Mutations in a minibinder against a Solanoideae TIR domain-containing protein

The target is a TIR domain-containing protein from Solanoideae, possibly a single domain of it: MASQIQSVRKWKYDVFLNFRPEDLGRIFIAHLYKRLEDLRINAFRPDDVESERGEGEPISTKILEAIEESRIAITIFSKYYASSRRCLEELTKIMECVDNKGMKFFSVLYQSTASQVLCNFDQVMLAQLGIYGLNGSYMVEFLRLKDILCKAFNIAGLNCL

The starting design is a 63-residue minibinder: MSARELRRAVFMITAQLLMEMEDDDDDDDDDDDIEININDDDDDPEMRATLEELRRRRRRRRR

The two are predicted to dock like this:
């Protein structure tokens, strides 16, 4: 029983919330966060971190650390979720933690379908690849991110088949 | 509390909130899905029953 205390205190957060704020009414997330807080469940809202860096900026190390220090993660997919590069980079890290650290995960399709989210992802990424060409590293990144998104959809065996 | 128990608790809170907000008659009567995706290894009968109730409420509104 020599070192049981150190591993228990590593988790800063109980829940990491991965979502696109522009799609979700601020009322839904605020209510969810409040209910978790009332039950003393410590949730991280990434939209509370600065995030005024604009689109295309790398995900902040604070957000990456928050994911690693969370016991579970929840992704709320919405109609334009895949238009947010930050959401997809957060999801990529979440899937790594599910695979490597046993993080528990579930997702919600909020007022959207898996097909709609995937279609939006394809449209946004192909428009960007059109600017830089369809060959080379952008195609590799596109396929990798699509695989991550599909992996998250398939965890519960839902409609994305 | 274990991570499995935590996920169950958060799932139940999320599902309950979704059910309460569906009763408000919002702009969600399009062919939108409100579904919660859960890992197969961690299924719980109460979580499954809750998920089925959410699907029933959505189906009633969609037609």
């Amino acid at each position: 029983m020599a070192s049981q205390i150190q591993s228990v205190r590593k988790w800063k957060y109980d829940v990491f919330l991965n979502f696109r704020p522009e799609d979700l009414g601020r009322i839904f997330i605020a209510h969810l966060y409040k209910r978790l807080e009332d039950l003393r469940i410590n949730a991280f809202r990434p939209d509370d971190v600065e995030s005024e860096r604009g689109e295309g900026e790398p995900i902040s190390t604070k957000i990456l650390e928050a994911i690693e220090e969370s016991r579970i993660a929840i992704t709320i997919f919405s109609k334009y979720y895949a238009s947010s590069r930050r959401c997809l980079e957060e999801l990529t890290k979440i899937m790594e933690c599910v695979d490597n650290k046993g993080m528990k995960f579930f997702s919600v399709l909020y007022q959207s379908t898996a097909s709609q989210v995937l279609c939006n992802f394809d449209q946004v990424m192909l428009a960007q690849l059109g600017i830089y060409g369809l060959n080379g590293s952008y195609m590799v990144e596109f396929l990798r991110l699509k695989d991550i998104l599909c992996k998250a959809f398939n965890i519960a065996g839902l409609n994305c088949l | 509390m274990s991570a499995r128990e935590l996920r169950r608790a958060v799932f139940m809170i999320t599902a309950q909130l979704l059910m309460e907000m569906e009763d408000d008659d919002d702009d969600d009567d399009d062919d939108d899905d409100i579904e919660i995706n859960i890992n197969d290894d961690d299924d719980d009968p109460e979580m499954r029953a809750t998920l089925e109730e959410l699907r029933r409420r959505r189906r009633r509104r969609r037609r």

The site has two adjoining parts. The binder's first helix lies on a largely hydrophobic target surface that includes Phe28, Leu32, Leu36, Ile41, Ile72 and Phe106, bordered by Arg35, Arg71 and Lys104. After an acidic loop, a short binder strand pairs with the target strand at Ser107 and Leu109, near target Phe153, Ala156 and Leu158. The structures and binding effects described here may be plausible, but all are computed and none is measured.

Trial 1. p.Met1Leu + p.Asp28Glu is predicted to leave binding about the same. The binder's first residue hydrogen-bonds to target Arg71 through its backbone, which leucine does as well as methionine. Neither acid at binder loop position 28 makes a steady target contact. The starting design remains the best design so far.

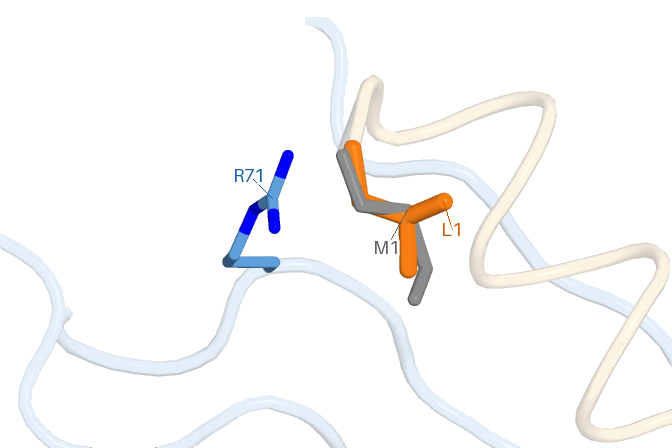
Close-up of p.Met1Leu beside target Arg71, with the old side chain in gray, the new one in orange and target residues in blue. Throughout, dashed lines are the polar contacts of just the one model drawn; the text goes by what most predictions agree on, which may be fewer bonds.

Trial 2. For p.Asp32Asn, the predicted change in binding is negligible. Binder Asp32, in the loop before the strand, rests against target Gln111, whereas the neutral asparagine has no lasting contact. Neither the charge nor the contact seems to matter much, and the mutation is not kept.

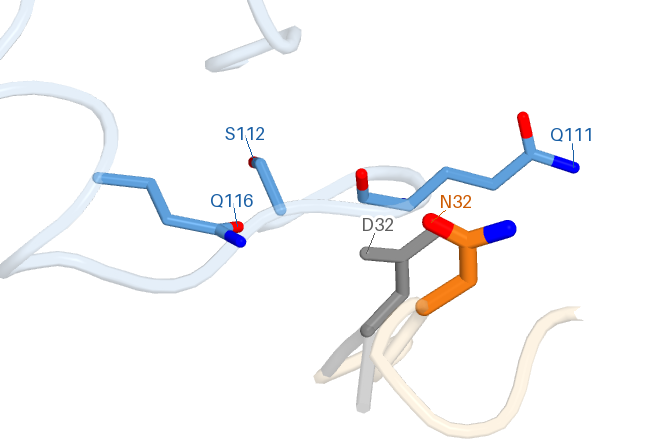
Close-up of p.Asp32Asn with target Gln111, Ser112 and Gln116.

Trial 3. p.Glu20Pro + p.Asp32Asn is predicted to impair binding, and the variant cannot be placed reliably on the target. Since p.Asp32Asn alone had little effect, the proline is the likely cause. It removes the salt bridge between binder Glu20 and target Arg35 and, lacking a backbone amide hydrogen, may also distort the helix. The pair is discarded.

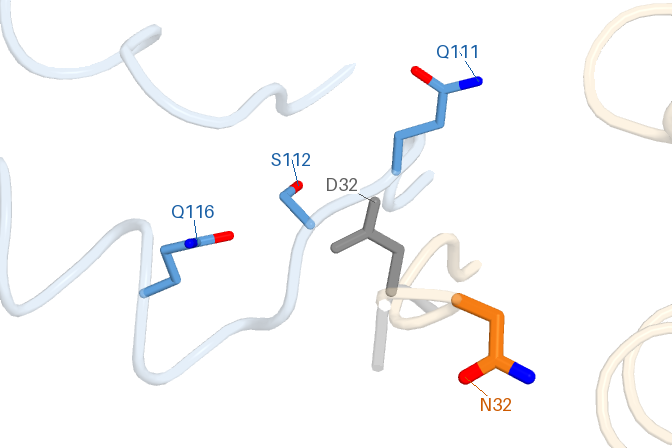
Close-up of p.Asp32Asn with target Gln111, Ser112 and Gln116, the variant laid onto the earlier design's pose.

Trial 4. p.Leu6Val + p.Met21Glu gives no clear predicted gain or loss. In the binder helix, Leu6 contacts target Asp14, Ile41, Arg71 and Ile72; the shorter valine keeps Ile41 and Ile72 and meets Val15. Binder position 21 trades packing against target Phe28 for a hydrogen bond to Tyr110. Both replacements seem tolerated, although opposing effects could cancel. Neither is carried forward.

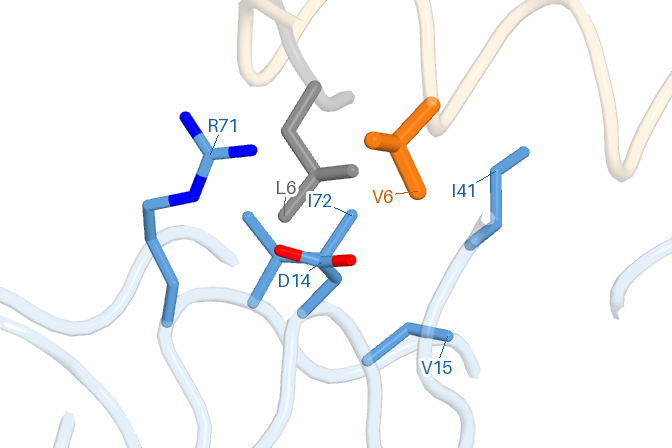
Close-up of p.Leu6Val with target Asp14, Val15, Ile41, Arg71 and Ile72.

Trial 5. A predicted loss of binding follows p.Phe11Arg + p.Asp40Gly. Binder Phe11 lies against target Phe106, while loop residue Asp40 has no steady partner, and the variant's placement is uncertain. Replacing an aromatic contact with a charged side chain is a plausible cause, but glycine could also loosen the loop. The starting design stands.

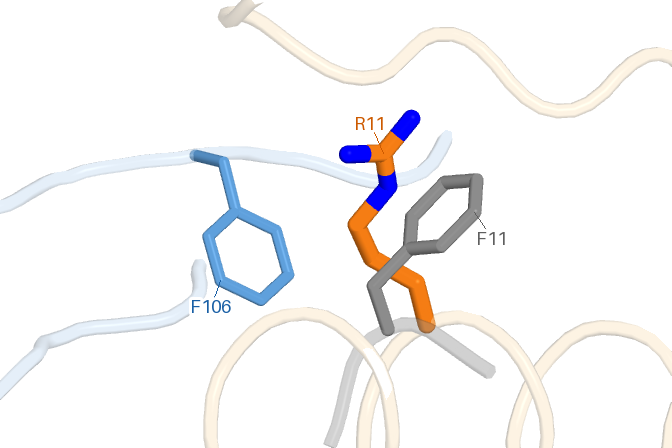
Close-up of p.Phe11Arg with target Phe106.

Trial 6. p.Arg7Leu + p.Asn37Pro is predicted to impair binding and yields no dependable bound structure. Binder Arg7 lies along target Ile72, Lys104 and Phe106 and hydrogen-bonds to the Phe105 backbone, a bond leucine's side chain cannot make. Binder Asn37 pairs backbone to backbone with target Ser107, an arrangement that proline suits poorly. Either mutation could be responsible, and both are dropped.

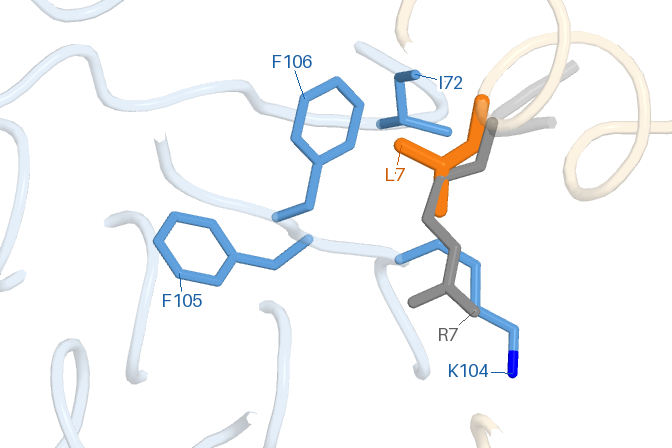
Close-up of p.Arg7Leu with target Ile72, Lys104, Phe105 and Phe106, the variant laid onto the earlier design's pose.

Trial 7. p.Leu6Ala alone brings a large predicted loss, with the binder no longer confidently positioned. Alanine's methyl group probably cannot fill the space that leucine occupies against target Ile41 and Ile72. Together with the valine tolerated in trial 4, this suggests that binder position 6 needs some hydrophobic bulk. Leu6 stays.

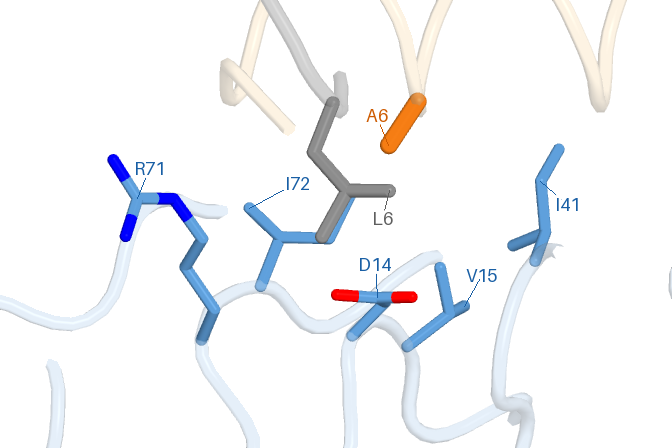
Close-up of p.Leu6Ala with target Asp14, Val15, Ile41, Arg71 and Ile72.

Trial 8. p.Ile34Tyr is predicted to improve binding greatly. At the start of the binder strand, isoleucine only grazes target Leu109 and Gln111, and tyrosine adds an equally light touch on Tyr110. Elsewhere, binder Thr14 meets target Phe106 and binder Asp40 forms a salt bridge with Lys104, while binder Asn37 loses Ala156 and Leu158. The ring may help seat the strand, but its own contacts do not explain so large a gain. This becomes the best design so far.

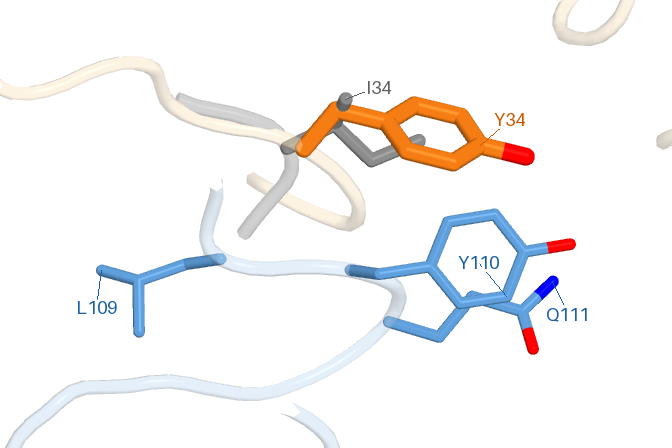
Close-up of p.Ile34Tyr with target Leu109, Tyr110 and Gln111.

Trial 9. With p.Arg7Asp + p.Glu35Phe, the prediction is a loss of binding. The binder adopts a different pose, in which Asp7 hydrogen-bonds to target His31 instead of lying, as arginine did, along Ile72 and Lys104 to Phe106. In the binder strand, Phe35 lacks the backbone pairing and packing that Glu35 had with target Leu109. Helix and strand are both disturbed, so the cause cannot be assigned, and the pair is dropped.

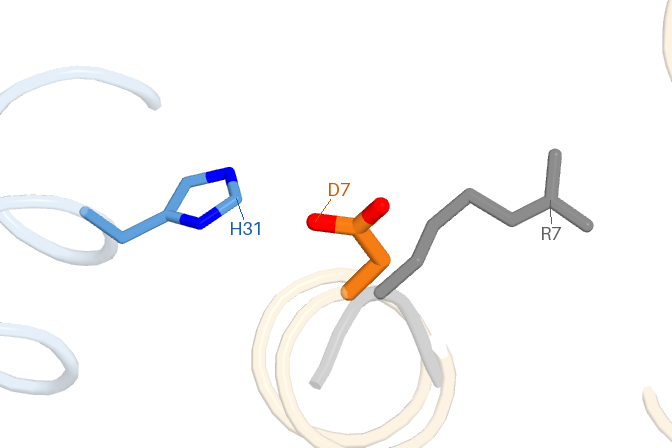
Close-up of p.Arg7Asp with target His31, the old binder laid onto the new pose.

Trial 10. p.Ala3Leu + p.Asn37Leu is predicted to improve binding. Binder Ala3 scarcely reaches target Arg71, Ile72 and Lys104, whereas leucine settles against them. Binder Leu37 retains the backbone pairing with target Ser107 and adds side-chain contacts with Leu109, Phe153, Ala156 and Leu158, a nonpolar patch likely to suit leucine better than asparagine. Binder Arg7 loses its hydrogen bond to target Phe105, which thus appears dispensable. Either leucine may supply the gain, and both join Tyr34 in the best design so far.

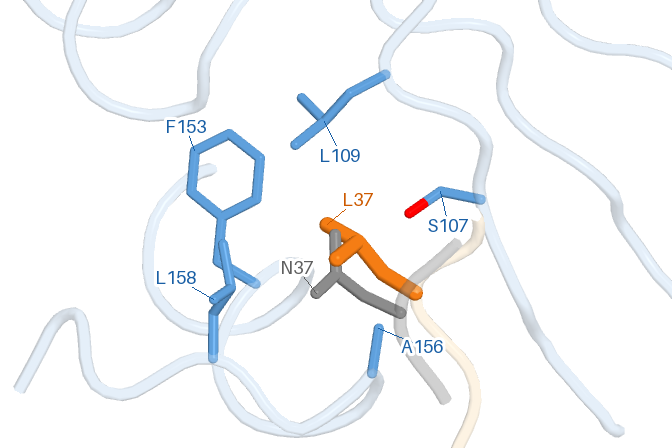
Close-up of p.Asn37Leu with target Ser107, Leu109, Phe153, Ala156 and Leu158.

Trial 11. On this background, p.Asp32Asn leaves predicted binding essentially unchanged. The binder loop gives up a faint contact with target Gln111, and binder Thr14 loses touch with target Phe28. As in trial 2, the charge at position 32 appears unimportant, and the mutation is not kept.

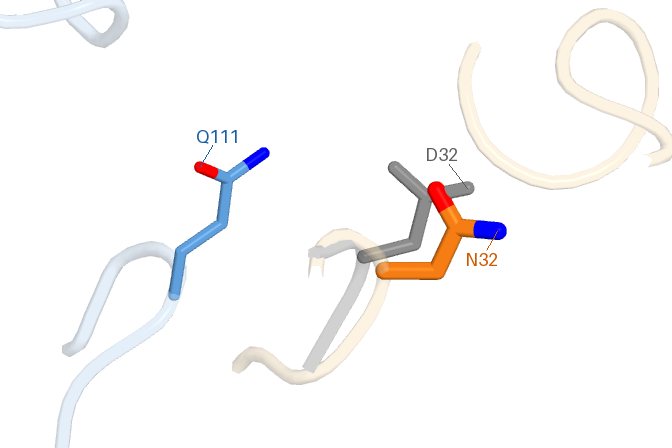
Close-up of p.Asp32Asn with target Gln111.

Trial 12. p.Thr14Val + p.Asp40Glu results in a predicted loss. In the binder helix, Thr14 contacts target Phe28 and Phe106, while valine, similar in size but without the hydroxyl, keeps only Phe106. Neither acid at binder position 40 now has a steady partner. Target Tyr110 loses binder Leu18 but gains Met21 and Tyr34. These shifts explain little, since the Phe28 contact also vanished without evident cost in trial 11. Neither mutation is retained.

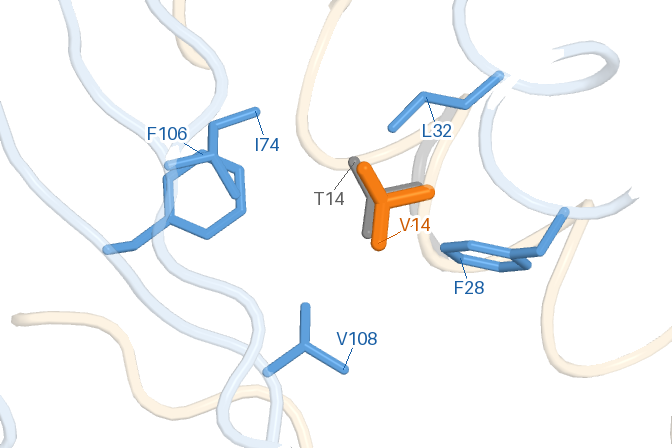
Close-up of p.Thr14Val with target Phe28, Leu32, Ile74, Phe106 and Val108.

Trial 13. p.Glu20Gln is predicted to impair binding severely, leaving no reliable pose. Glutamine has nearly the shape of glutamate but lacks the charge needed for a salt bridge with target Arg35. That charge pairing therefore seems important at binder position 20, consistent with the proline in trial 3. Glu20 stays.

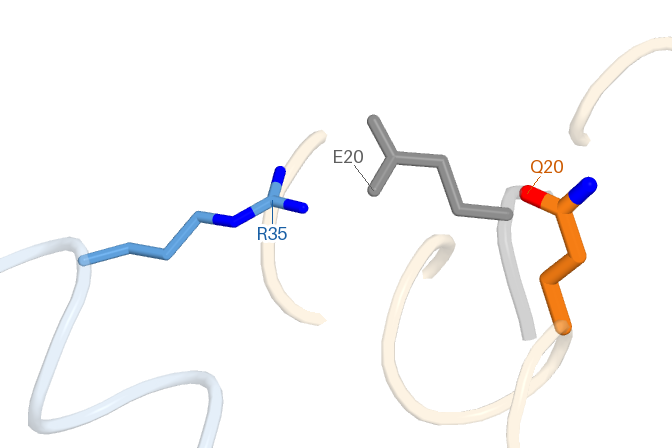
Close-up of p.Glu20Gln with target Arg35, the variant laid onto the earlier design's pose.

Trial 14. p.Val10Ala + p.Asp42Glu produces a predicted gain. Binder Val10 contacts target Val15, Leu36, Ile41, Ile74 and Phe106, and alanine keeps only Phe106. Binder loop position 42 has no steady target contact before or after. The contacts do not explain the gain: alanine may favor the helix or ease crowding, but it is not tested alone. Both mutations are carried into the best design so far.

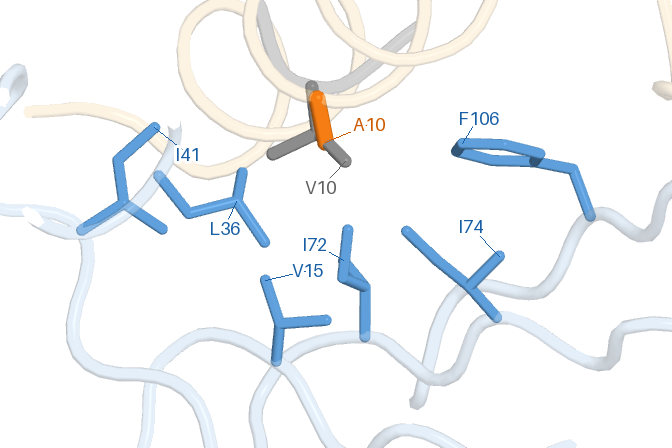
Close-up of p.Val10Ala with target Val15, Leu36, Ile41, Ile72, Ile74 and Phe106.

Trial 15. Predicted binding holds about level with p.Gln16Asp. Both side chains at this binder helix position only brush target Arg35, which gains a contact with binder Leu17. The new acid forms no salt bridge, suggesting that a negative charge near Arg35 helps only when well placed. The mutation is not adopted.

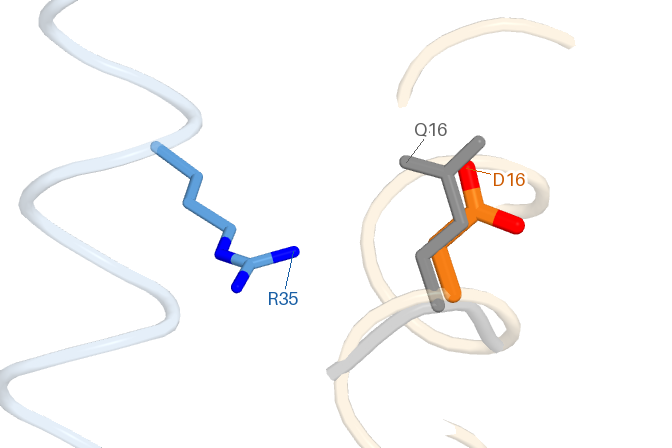
Close-up of p.Gln16Asp with target Arg35.

Trial 16. p.Leu37Asn + p.Ile38Val causes a large predicted loss. Binder Asn37 still pairs with target Ser107 and contacts Ala156 and Leu158, but loses Leu109 and Phe153. Binder position 38 meets target Phe106 with either side chain. The result agrees with trial 10 in pointing to hydrophobic packing at position 37, although the smaller valine may contribute. Both mutations are discarded.

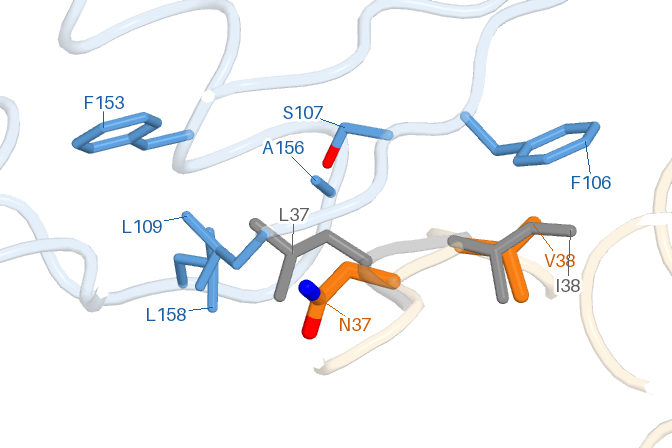
Close-up of p.Leu37Asn + p.Ile38Val with target Phe106, Ser107, Leu109, Phe153, Ala156 and Leu158.

The best design overall comes from trial 14 and carries p.Ala3Leu + p.Val10Ala + p.Ile34Tyr + p.Asn37Leu + p.Asp42Glu. It is predicted to bind far better than the starting design, with a confidently modelled interface: MSLRELRRAAFMITAQLLMEMEDDDDDDDDDDDYEILINDDEDDPEMRATLEELRRRRRRRRR

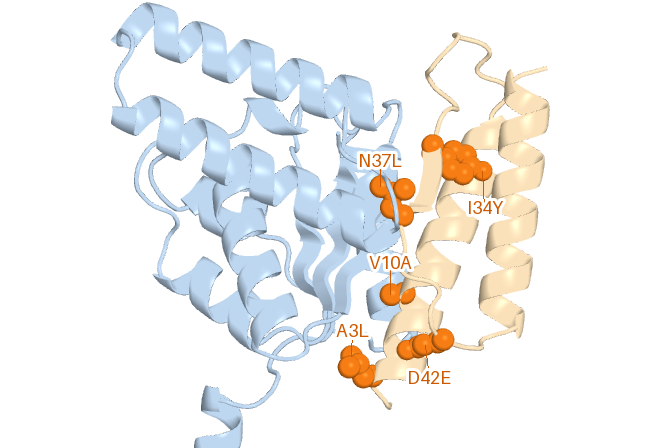
The whole final complex, with the target in pale blue, the binder in pale orange and the side chains that differ from the start as orange spheres.

For this target, the predictions favor a binder with a hydrophobic helix face and a paired strand. Single mutations give the clearest evidence: binder position 6 needs a side chain larger than alanine, such as leucine, against target Ile41 and Ile72; position 20 needs glutamate's negative charge opposite target Arg35; and position 34 does much better with tyrosine than isoleucine. Combined mutations support leucine at binder position 37, against target Leu109 and Phe153, and at position 3, beside target Arg71 and Lys104, while alanine suffices at position 10. The modelled interface also rests on binder Phe11, Thr14 and Ile38 around target Phe106, binder Leu17 and Leu18 against target Phe28, and backbone pairing at binder positions 35 and 37.

The predictions argue against trimming Leu6 to alanine or neutralizing Glu20. Less certainly, they disfavor proline at binder positions 20 and 37, arginine at 11, and the replacements tried for Arg7, Thr14 and Glu35. Conservative changes at binder positions 1, 16, 28 and 32 are expected to matter little.